Scientist: The target is a DinB family protein from Flavobacteriaceae, with this sequence: MINEQTIRSLLKKHLAGGEAFIPLEELLSEITFERIGERPYNLPYSFYELFYHIAFAQKDILKFCVSEDYTAPNWPDAYWPDKQRPKTESEWKQLKQEYLDDRKQLQDLAETASLTETVPTGDGQTLMRELLLVIEHTAYHTGQLVVVLRLLGLKGS

The starting minibinder is: SPDIDDAHFQVQRRLSDDDTPEEVARKALKFVRENFPDLSEEETINLARELIVRALVSKDPDLAGEDPEDVEEIALSLLEDVLSD

Folding the sequences together gives this model.
């Protein structure tokens, strides 16, 4: 009980972010809609493209963990947007909200679901493994978001 | 162009902590066949071998310290076993 609750608390904290690196939500407040689609220095992605990728991979893992009828999306095309910027500011706001809602659901799973049972539609994967992959994948791409912001001159320091 | 780091993540999504090296190889090969259907068989094997090396090193601390050529040989041997089934 006590050891499991400690593990759940750590997973929830790391899903929320701010432990080893700045929270992704802080980066979302630093990018502007006018600059969101720029690919600085011939980088093969913009802030929007990277964030879309983070959000999609998170939703994919969430669906894998909770759905009774999971089908993997077509990789790589489904994991990246068709355009390098959102069509409208409303579409951008919706994507941010979907990311936050999905992250909250993963935090709720970390608190309440079995960490060590295998995912029913998987092939031996546990919820614990999937949560760690979300944390790690977000961290990797958050580093790229920081670099994009710096190259755009939007990250102070 | 397909990013090998993104492909590695997808292979990791298919692995479990209890997978044997043969199961790792089988899952990596399946991923390549499903997601790169236009590759020749030789190209498929070469990509699968690279993904198997990355997956084995990530899973086994003892392999992370080995000579890269030795890990490549292990990956090839596993792939040959999987292909002979």
């Amino acid at each position: 009980m006590i050891n499991e609750q400690t593990i759940r608390s750590l997973l929830k904290k790391h899903l929320a972010g701010g432990e080893a690196f700045i929270p992704l939500e802080e980066l979302l407040s630093e990018i502007t809609f006018e600059r969101i689609g720029e690919r600085p220095y011939n980088l093969p992605y913009s802030f929007y493209e990277l964030f879309y990728h983070i959000a999609f991979a998170q939703k994919d893992i969430l669906k894998f963990c909770v759905s009774e009828d999971y089908t993997a999306p077509n990789w790589p095309d489904a994991y990246w947007p068709d355009k390098q910027r959102p069509k409208t500011e409303s579409e951008w706001k919706q994507l941010k909200q979907e990311y936050l809602d999905d992250r909250k659901q993963l935090q709720d799973l970390a608190e309440t679901a079995s960490l060590t049972e295998t995912v029913p539609t998987g092939d031996g994967q546990t919820l614990m493994r999937e949560l760690l992959l979300v944390i790690e994948h977000t961290a990797y791409h958050t580093g790229q978001l920081v670099v994009v912001l710096r190259l755009l001159g939007l990250k102070g320091s | 162009s397909p990013d090998i780091d993104d492909a590695h993540f997808q292979v990791q999504r298919r692995l479990s902590d209890d997978d044997t090296p043969e199961e790792v190889a089988r899952k990596a090969l399946k991923f390549v066949r499903e997601n790169f259907p236009d590759l020749s068989e030789e190209e498929t094997i070469n990509l699968a071998r690279e993904l198997i090396v990355r997956a084995l090193v990530s899973k086994d601390p003892d392999l992370a310290g080995e000579d890269p050529e030795d890990v490549e040989e292990i990956a090839l041997s596993l792939l040959e076993d999987v292909l002979s089934d």

Colleague: All structures and binding outcomes here are predicted, and none is measured.

Scientist: The first mutant combines p.Arg13Glu and p.Arg14Glu in the binder's first helix. Arg13 forms salt bridges with target Asp60 and Glu130 and contacts Ile61, while Arg14's backbone hydrogen-bonds to target Gln125. What happens?

Colleague: Predicted binding is much weaker, with no reliable placement of the binder. Glu13 would face two acidic residues, so repulsion is plausible, though Glu14 may contribute.

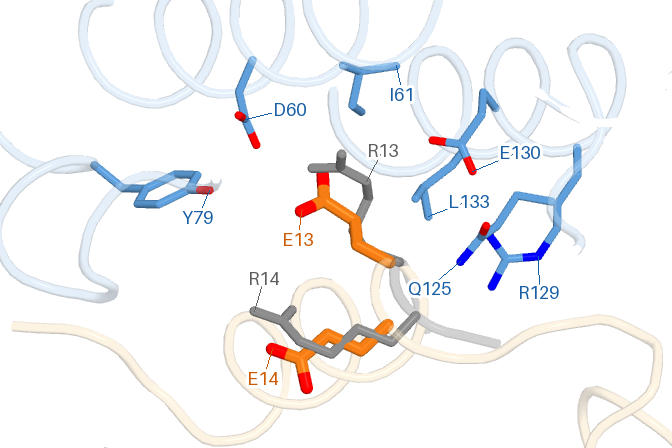
p.Arg13Glu and p.Arg14Glu near target Asp60, Gln125 and Glu130, with old side chains gray, new ones orange and target residues blue. Dashes in these pictures mark polar contacts in a single prediction; only those that persist from model to model count as bonds in the text.

Scientist: Back on the starting design, what about p.Asp6Arg with p.Leu15Val? Asp6 lies against target Trp75, and Leu15, in a loop, makes a backbone hydrogen bond to target Arg129.

Colleague: The predicted effect is strongly negative, and the binding mode becomes uncertain. Valine can keep a backbone bond, so I suspect the longer, oppositely charged Arg6.

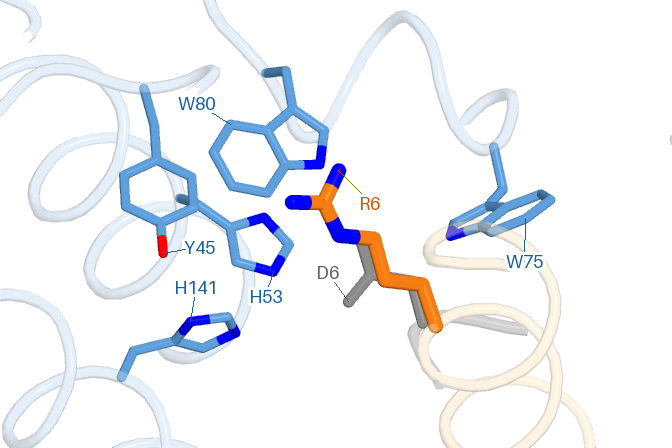
p.Asp6Arg with target His53, Trp75 and Trp80.

Scientist: Next come p.Phe36Leu and p.Asn46Asp. The loop residue Phe36 rests on target Trp75, while Asn46, in the third helix, has no lasting target contact.

Colleague: The modelled interface improves, making this the best design so far. Leu36 still meets Trp75, so an aromatic ring seems unnecessary there, and Asp46 makes no steady contact. The contacts don't explain the gain.

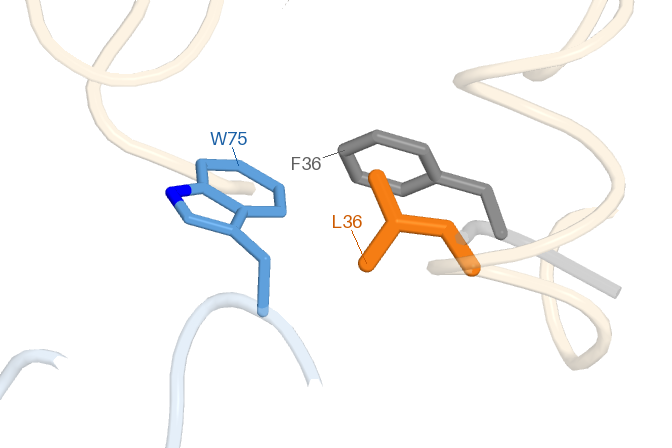
p.Phe36Leu beside target Trp75.

Scientist: Building on that, how do p.Asp5Gly and p.Gln10Ile fare in the first helix? Asp5 only grazes target Tyr140, whereas Gln10 sits against target Trp75 and Tyr79.

Colleague: They are predicted to impair binding severely, leaving no dependable docking position. Glycine may loosen the helix, and branched isoleucine may fit the aromatic pair poorly.

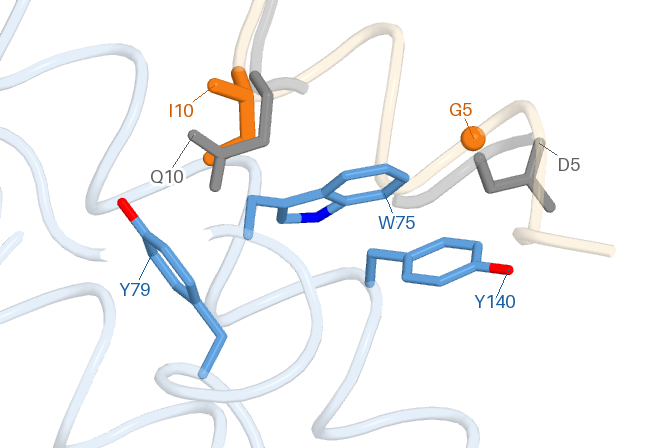
p.Gln10Ile and p.Asp5Gly near target Trp75, Tyr79 and Tyr140.

Scientist: And p.Gln10Pro with p.Arg13Tyr? These replace the binder's contact with target Trp75 and Tyr79 and its salt bridges to Asp60 and Glu130.

Colleague: This is expected to be a far weaker binder, with no convincing placement. Proline probably disrupts the helix, and tyrosine has no positive charge for the acids.

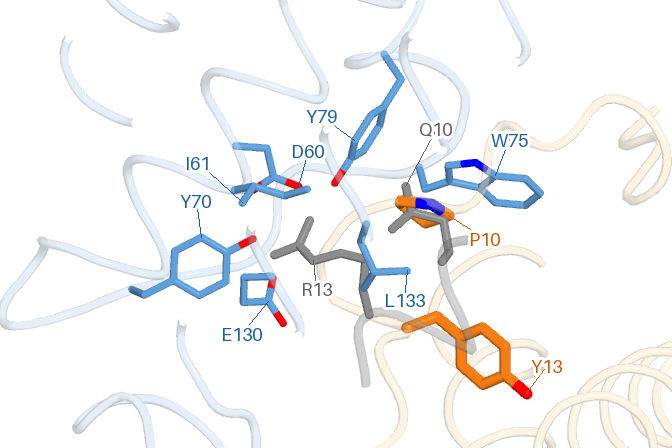
p.Arg13Tyr and p.Gln10Pro laid onto the earlier design's pose, near target Asp60, Trp75, Tyr79 and Glu130.

Scientist: What about p.Gln12Met with p.Leu15Val? Both original residues hydrogen-bond to target Arg129 through their backbones, and Gln12 adds a side-chain bond.

Colleague: Predicted binding is essentially unchanged, so the best design so far stays. Both backbone bonds survive, but Gln12's side-chain bond and binder Asp17's salt bridge to Arg129 go. New hydrogen bonds from binder Arg13 to target Gln125 and binder Ser16 to target Asp123 may compensate, although binder Asp19 nears the like-charged Asp123. Valine's tolerance here points further toward Arg6 as the earlier problem.

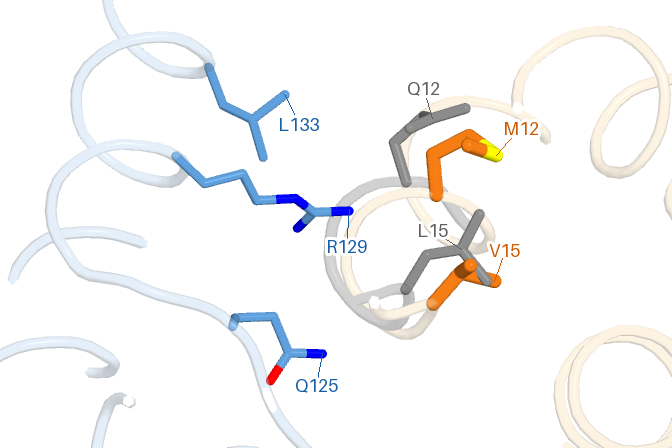
p.Gln12Met and p.Leu15Val near target Gln125, Arg129 and Leu133.

Scientist: Then there is p.Asp6Pro with p.Gln10Asp. In the best design so far, Asp6 touches target Trp75 and hydrogen-bonds to Trp80, and Gln10 contacts target Trp75 and Tyr79.

Colleague: The modelled interface deteriorates sharply, and the binder's position is unresolved. Proline cannot make aspartate's side-chain bond and may strain the helix, while Asp10 may be too short and charged for the aromatic patch.

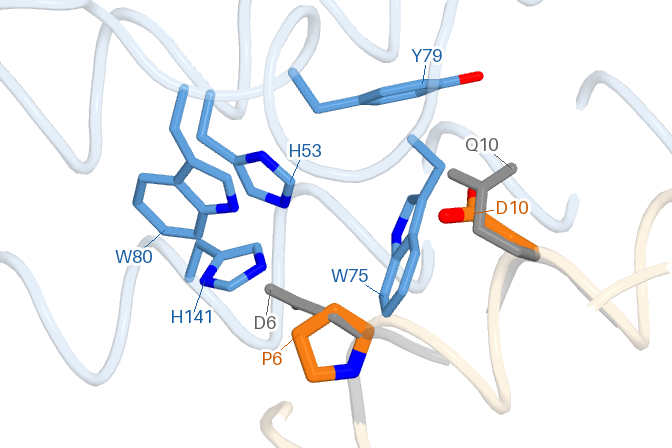
p.Gln10Asp and p.Asp6Pro near target Trp75, Tyr79 and Trp80.

Scientist: Suppose p.Arg13Tyr is paired with p.Phe31Leu. Arg13 bridges target Asp60 and Glu130, and Phe31, in the second helix, leans on target Trp75.

Colleague: The predicted effect is negative. Tyr13 hydrogen-bonds to target Asp60 and the backbones of Asp60 and Ile61, and also touches Phe64 and Glu130. Binder Arg14 gains contact and a hydrogen bond with target Tyr70. But the salt bridges are gone and Leu31 scarcely reaches Trp75, and either loss could outweigh those additions.

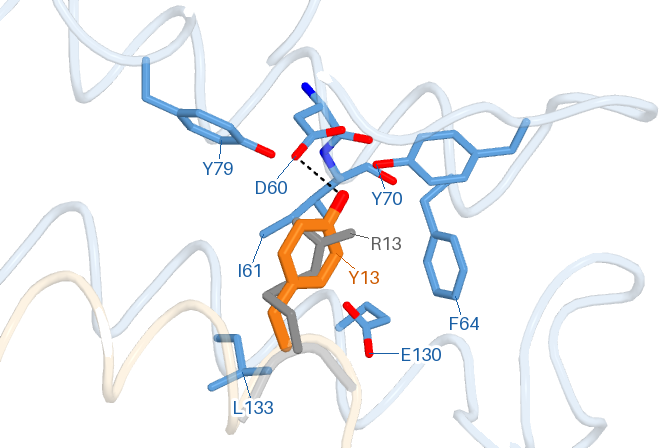
p.Arg13Tyr among target Asp60, Ile61, Phe64 and Glu130.

Scientist: How about p.Leu15Val with p.Asn35Gln? Leu15 has its backbone bond to target Arg129, and Asn35, in the second helix, touches target Trp75.

Colleague: Predicted binding is stronger, and this becomes the best design so far. Gln35 hydrogen-bonds to the backbones of target Pro73 and Trp75 and lies against Asn74 and Trp75. Val15 keeps its bond, while binder Gln12 loses its side-chain bond to Arg129. Glutamine's extra reach is a plausible cause, though it isn't tested alone.

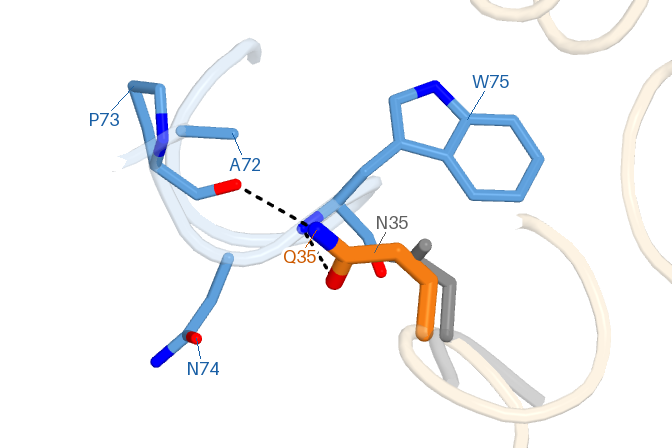
p.Asn35Gln beside target Pro73, Asn74 and Trp75.

Scientist: From there, what do p.Phe9Met and p.Gln12Arg do? Phe9, in the first helix, sits against target Leu133 and His137, and Gln12 retains its backbone bond to target Arg129.

Colleague: They are predicted to impair binding greatly. Met9 keeps the same partners and Arg12 the backbone bond, but Arg12 puts positive charge beside Arg129, and binder Asp19 approaches target Asp123. Binder Arg13 loses target Glu130 and Ile61 while gaining Leu133, and binder Arg14 loses target Gln125. Repulsion or the missing ring may unsettle the helix's fit.

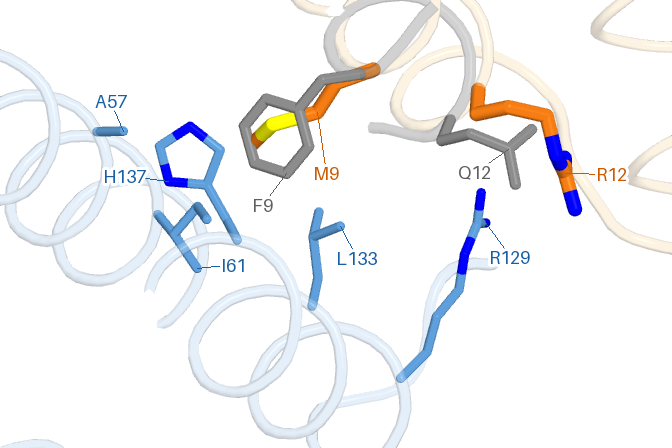
p.Phe9Met and p.Gln12Arg near target Arg129, Leu133 and His137.

Scientist: Consider p.Gln10Tyr with p.Arg13His. Gln10 meets target Trp75 and Tyr79. Arg13 has its two salt bridges, its Ile61 contact and a backbone bond to target Gln125.

Colleague: A much weaker binder is expected, and no trustworthy arrangement emerges. Histidine is shorter and mostly uncharged, so it probably cannot bridge the acids, while tyrosine may crowd the aromatic patch.

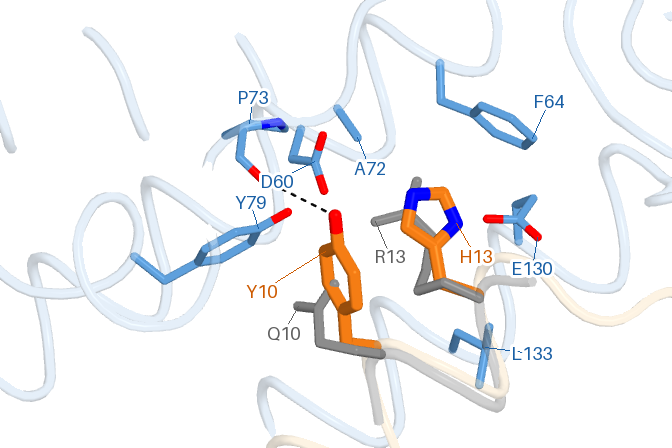
p.Arg13His and p.Gln10Tyr near target Asp60, Tyr79 and Glu130.

Scientist: And p.Gln12Pro with p.Arg14Ala? The original residues make backbone bonds to target Arg129 and Gln125, respectively.

Colleague: The predicted effect is heavily negative, with the docking left uncertain. Even a backbone contact depends on helix shape, which proline probably distorts. Losing Arg14's side chain may also matter.

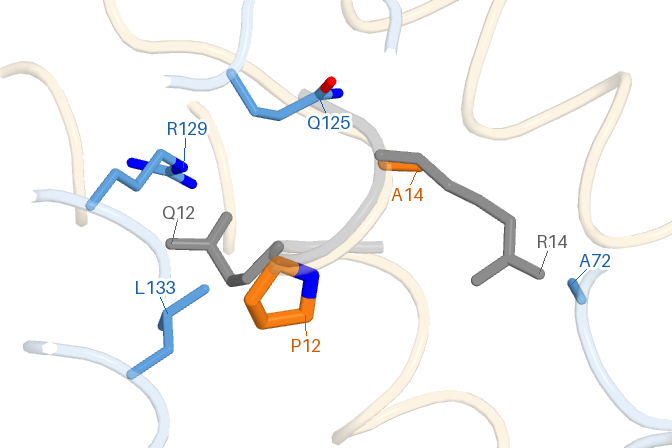
p.Arg14Ala and p.Gln12Pro laid onto the earlier design's pose, near target Gln125 and Arg129.

Scientist: What follows from p.Phe9Leu with p.Arg13Ser? Phe9 covers target Leu133 and His137, and Arg13 spans target Asp60 and Glu130.

Colleague: Predicted binding is far weaker, without a credible placement. Serine lacks the reach and charge for those acids, and leucine may cover less of the neighbouring surface.

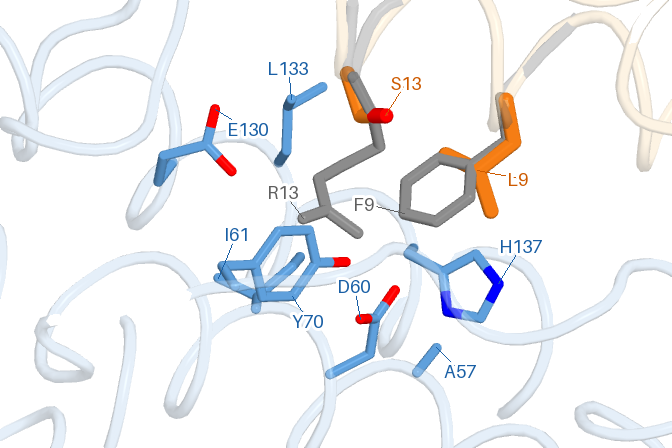
p.Arg13Ser and p.Phe9Leu laid onto the earlier design's pose, near target Asp60, Glu130, Leu133 and His137.

Scientist: Now take p.Pro2Val and p.Ser58Ala. Pro2, in the opening loop, touches target Trp75, and Ser58, in the third helix, has no persistent target contact.

Colleague: This pair is predicted to improve binding and is carried forward. Val2 still touches Trp75, and Ala58 makes no steady contact. Alanine may stabilize its helix, but the contacts offer no explanation.

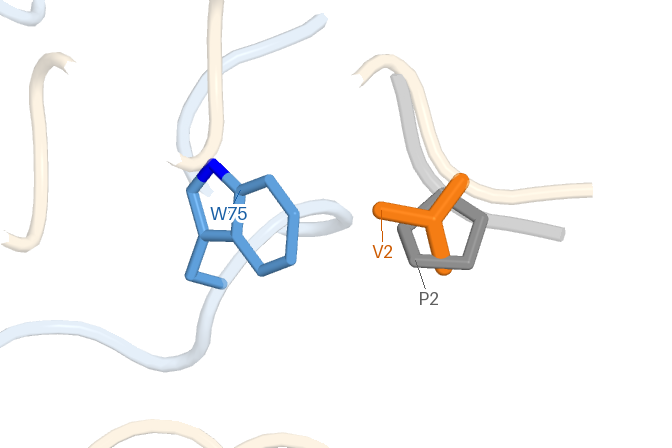
p.Pro2Val beside target Trp75.

Scientist: What about adding p.Glu22Leu in the second helix and p.Asp38Ser in a loop? Neither original residue consistently touches the target.

Colleague: The modelled interface is about the same, so these mutations aren't kept. Neither new residue engages the target steadily, which probably explains it.

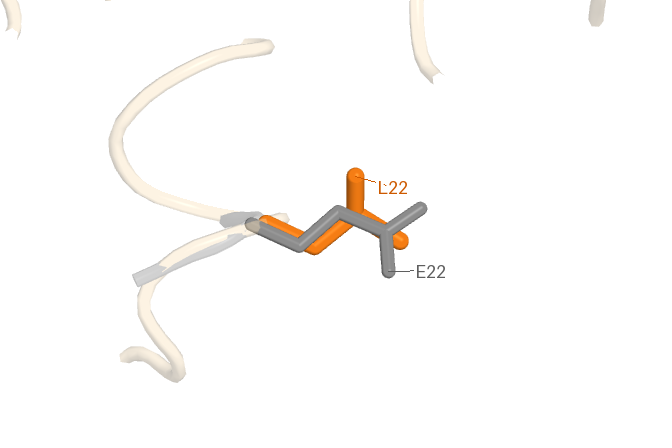
p.Glu22Leu, with no target residue close enough to be drawn.

Scientist: Which design is best overall?

Colleague: The one carrying p.Pro2Val, p.Leu15Val, p.Asn35Gln, p.Phe36Leu, p.Asn46Asp and p.Ser58Ala. Its interface is confidently modelled, and predicted binding is far stronger than at the start. Its sequence is: SVDIDDAHFQVQRRVSDDDTPEEVARKALKFVREQLPDLSEEETIDLARELIVRALVAKDPDLAGEDPEDVEEIALSLLEDVLSD

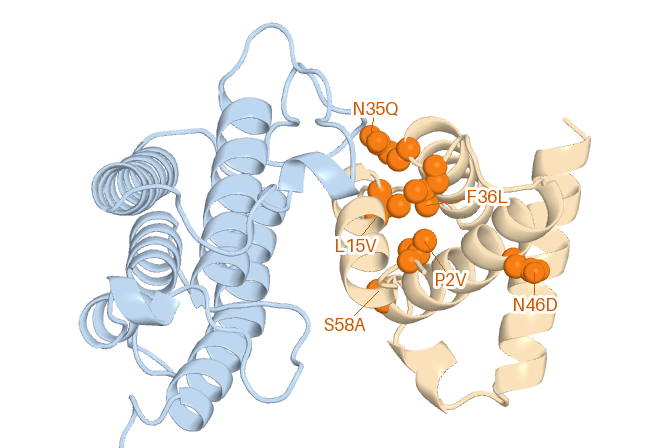
The final complex, with the target pale blue, the binder pale orange and side chains that differ from the start as orange spheres.

Scientist: So what does this target want from a binder?

Colleague: The predictions favor a first helix with Arg13 bridging target Asp60 and Glu130, aromatic Phe9 against target Leu133 and His137, and Gln10 against target Trp75 and Tyr79. Every mutant altering those binder positions fares worse, although mutations always come in pairs, so individual blame is uncertain.

Target Trp75 is the hub, favoring nonpolar neighbours in binder Val2, Ala7, Phe31 and Leu36, plus Gln35 reaching the target loop's backbone. Binder positions 12, 14 and 15 supply backbone bonds to target Arg129 and Gln125, with methionine tolerated at 12 and valine at 15. Binder Asp17 and Lys27 complement the charges of target Arg129 and Asp123.

The predictions argue against proline or glycine in the first helix, replacing binder Asp6 or Arg14, putting positive charge beside target Arg129, and removing or reversing the charge facing Asp60 and Glu130.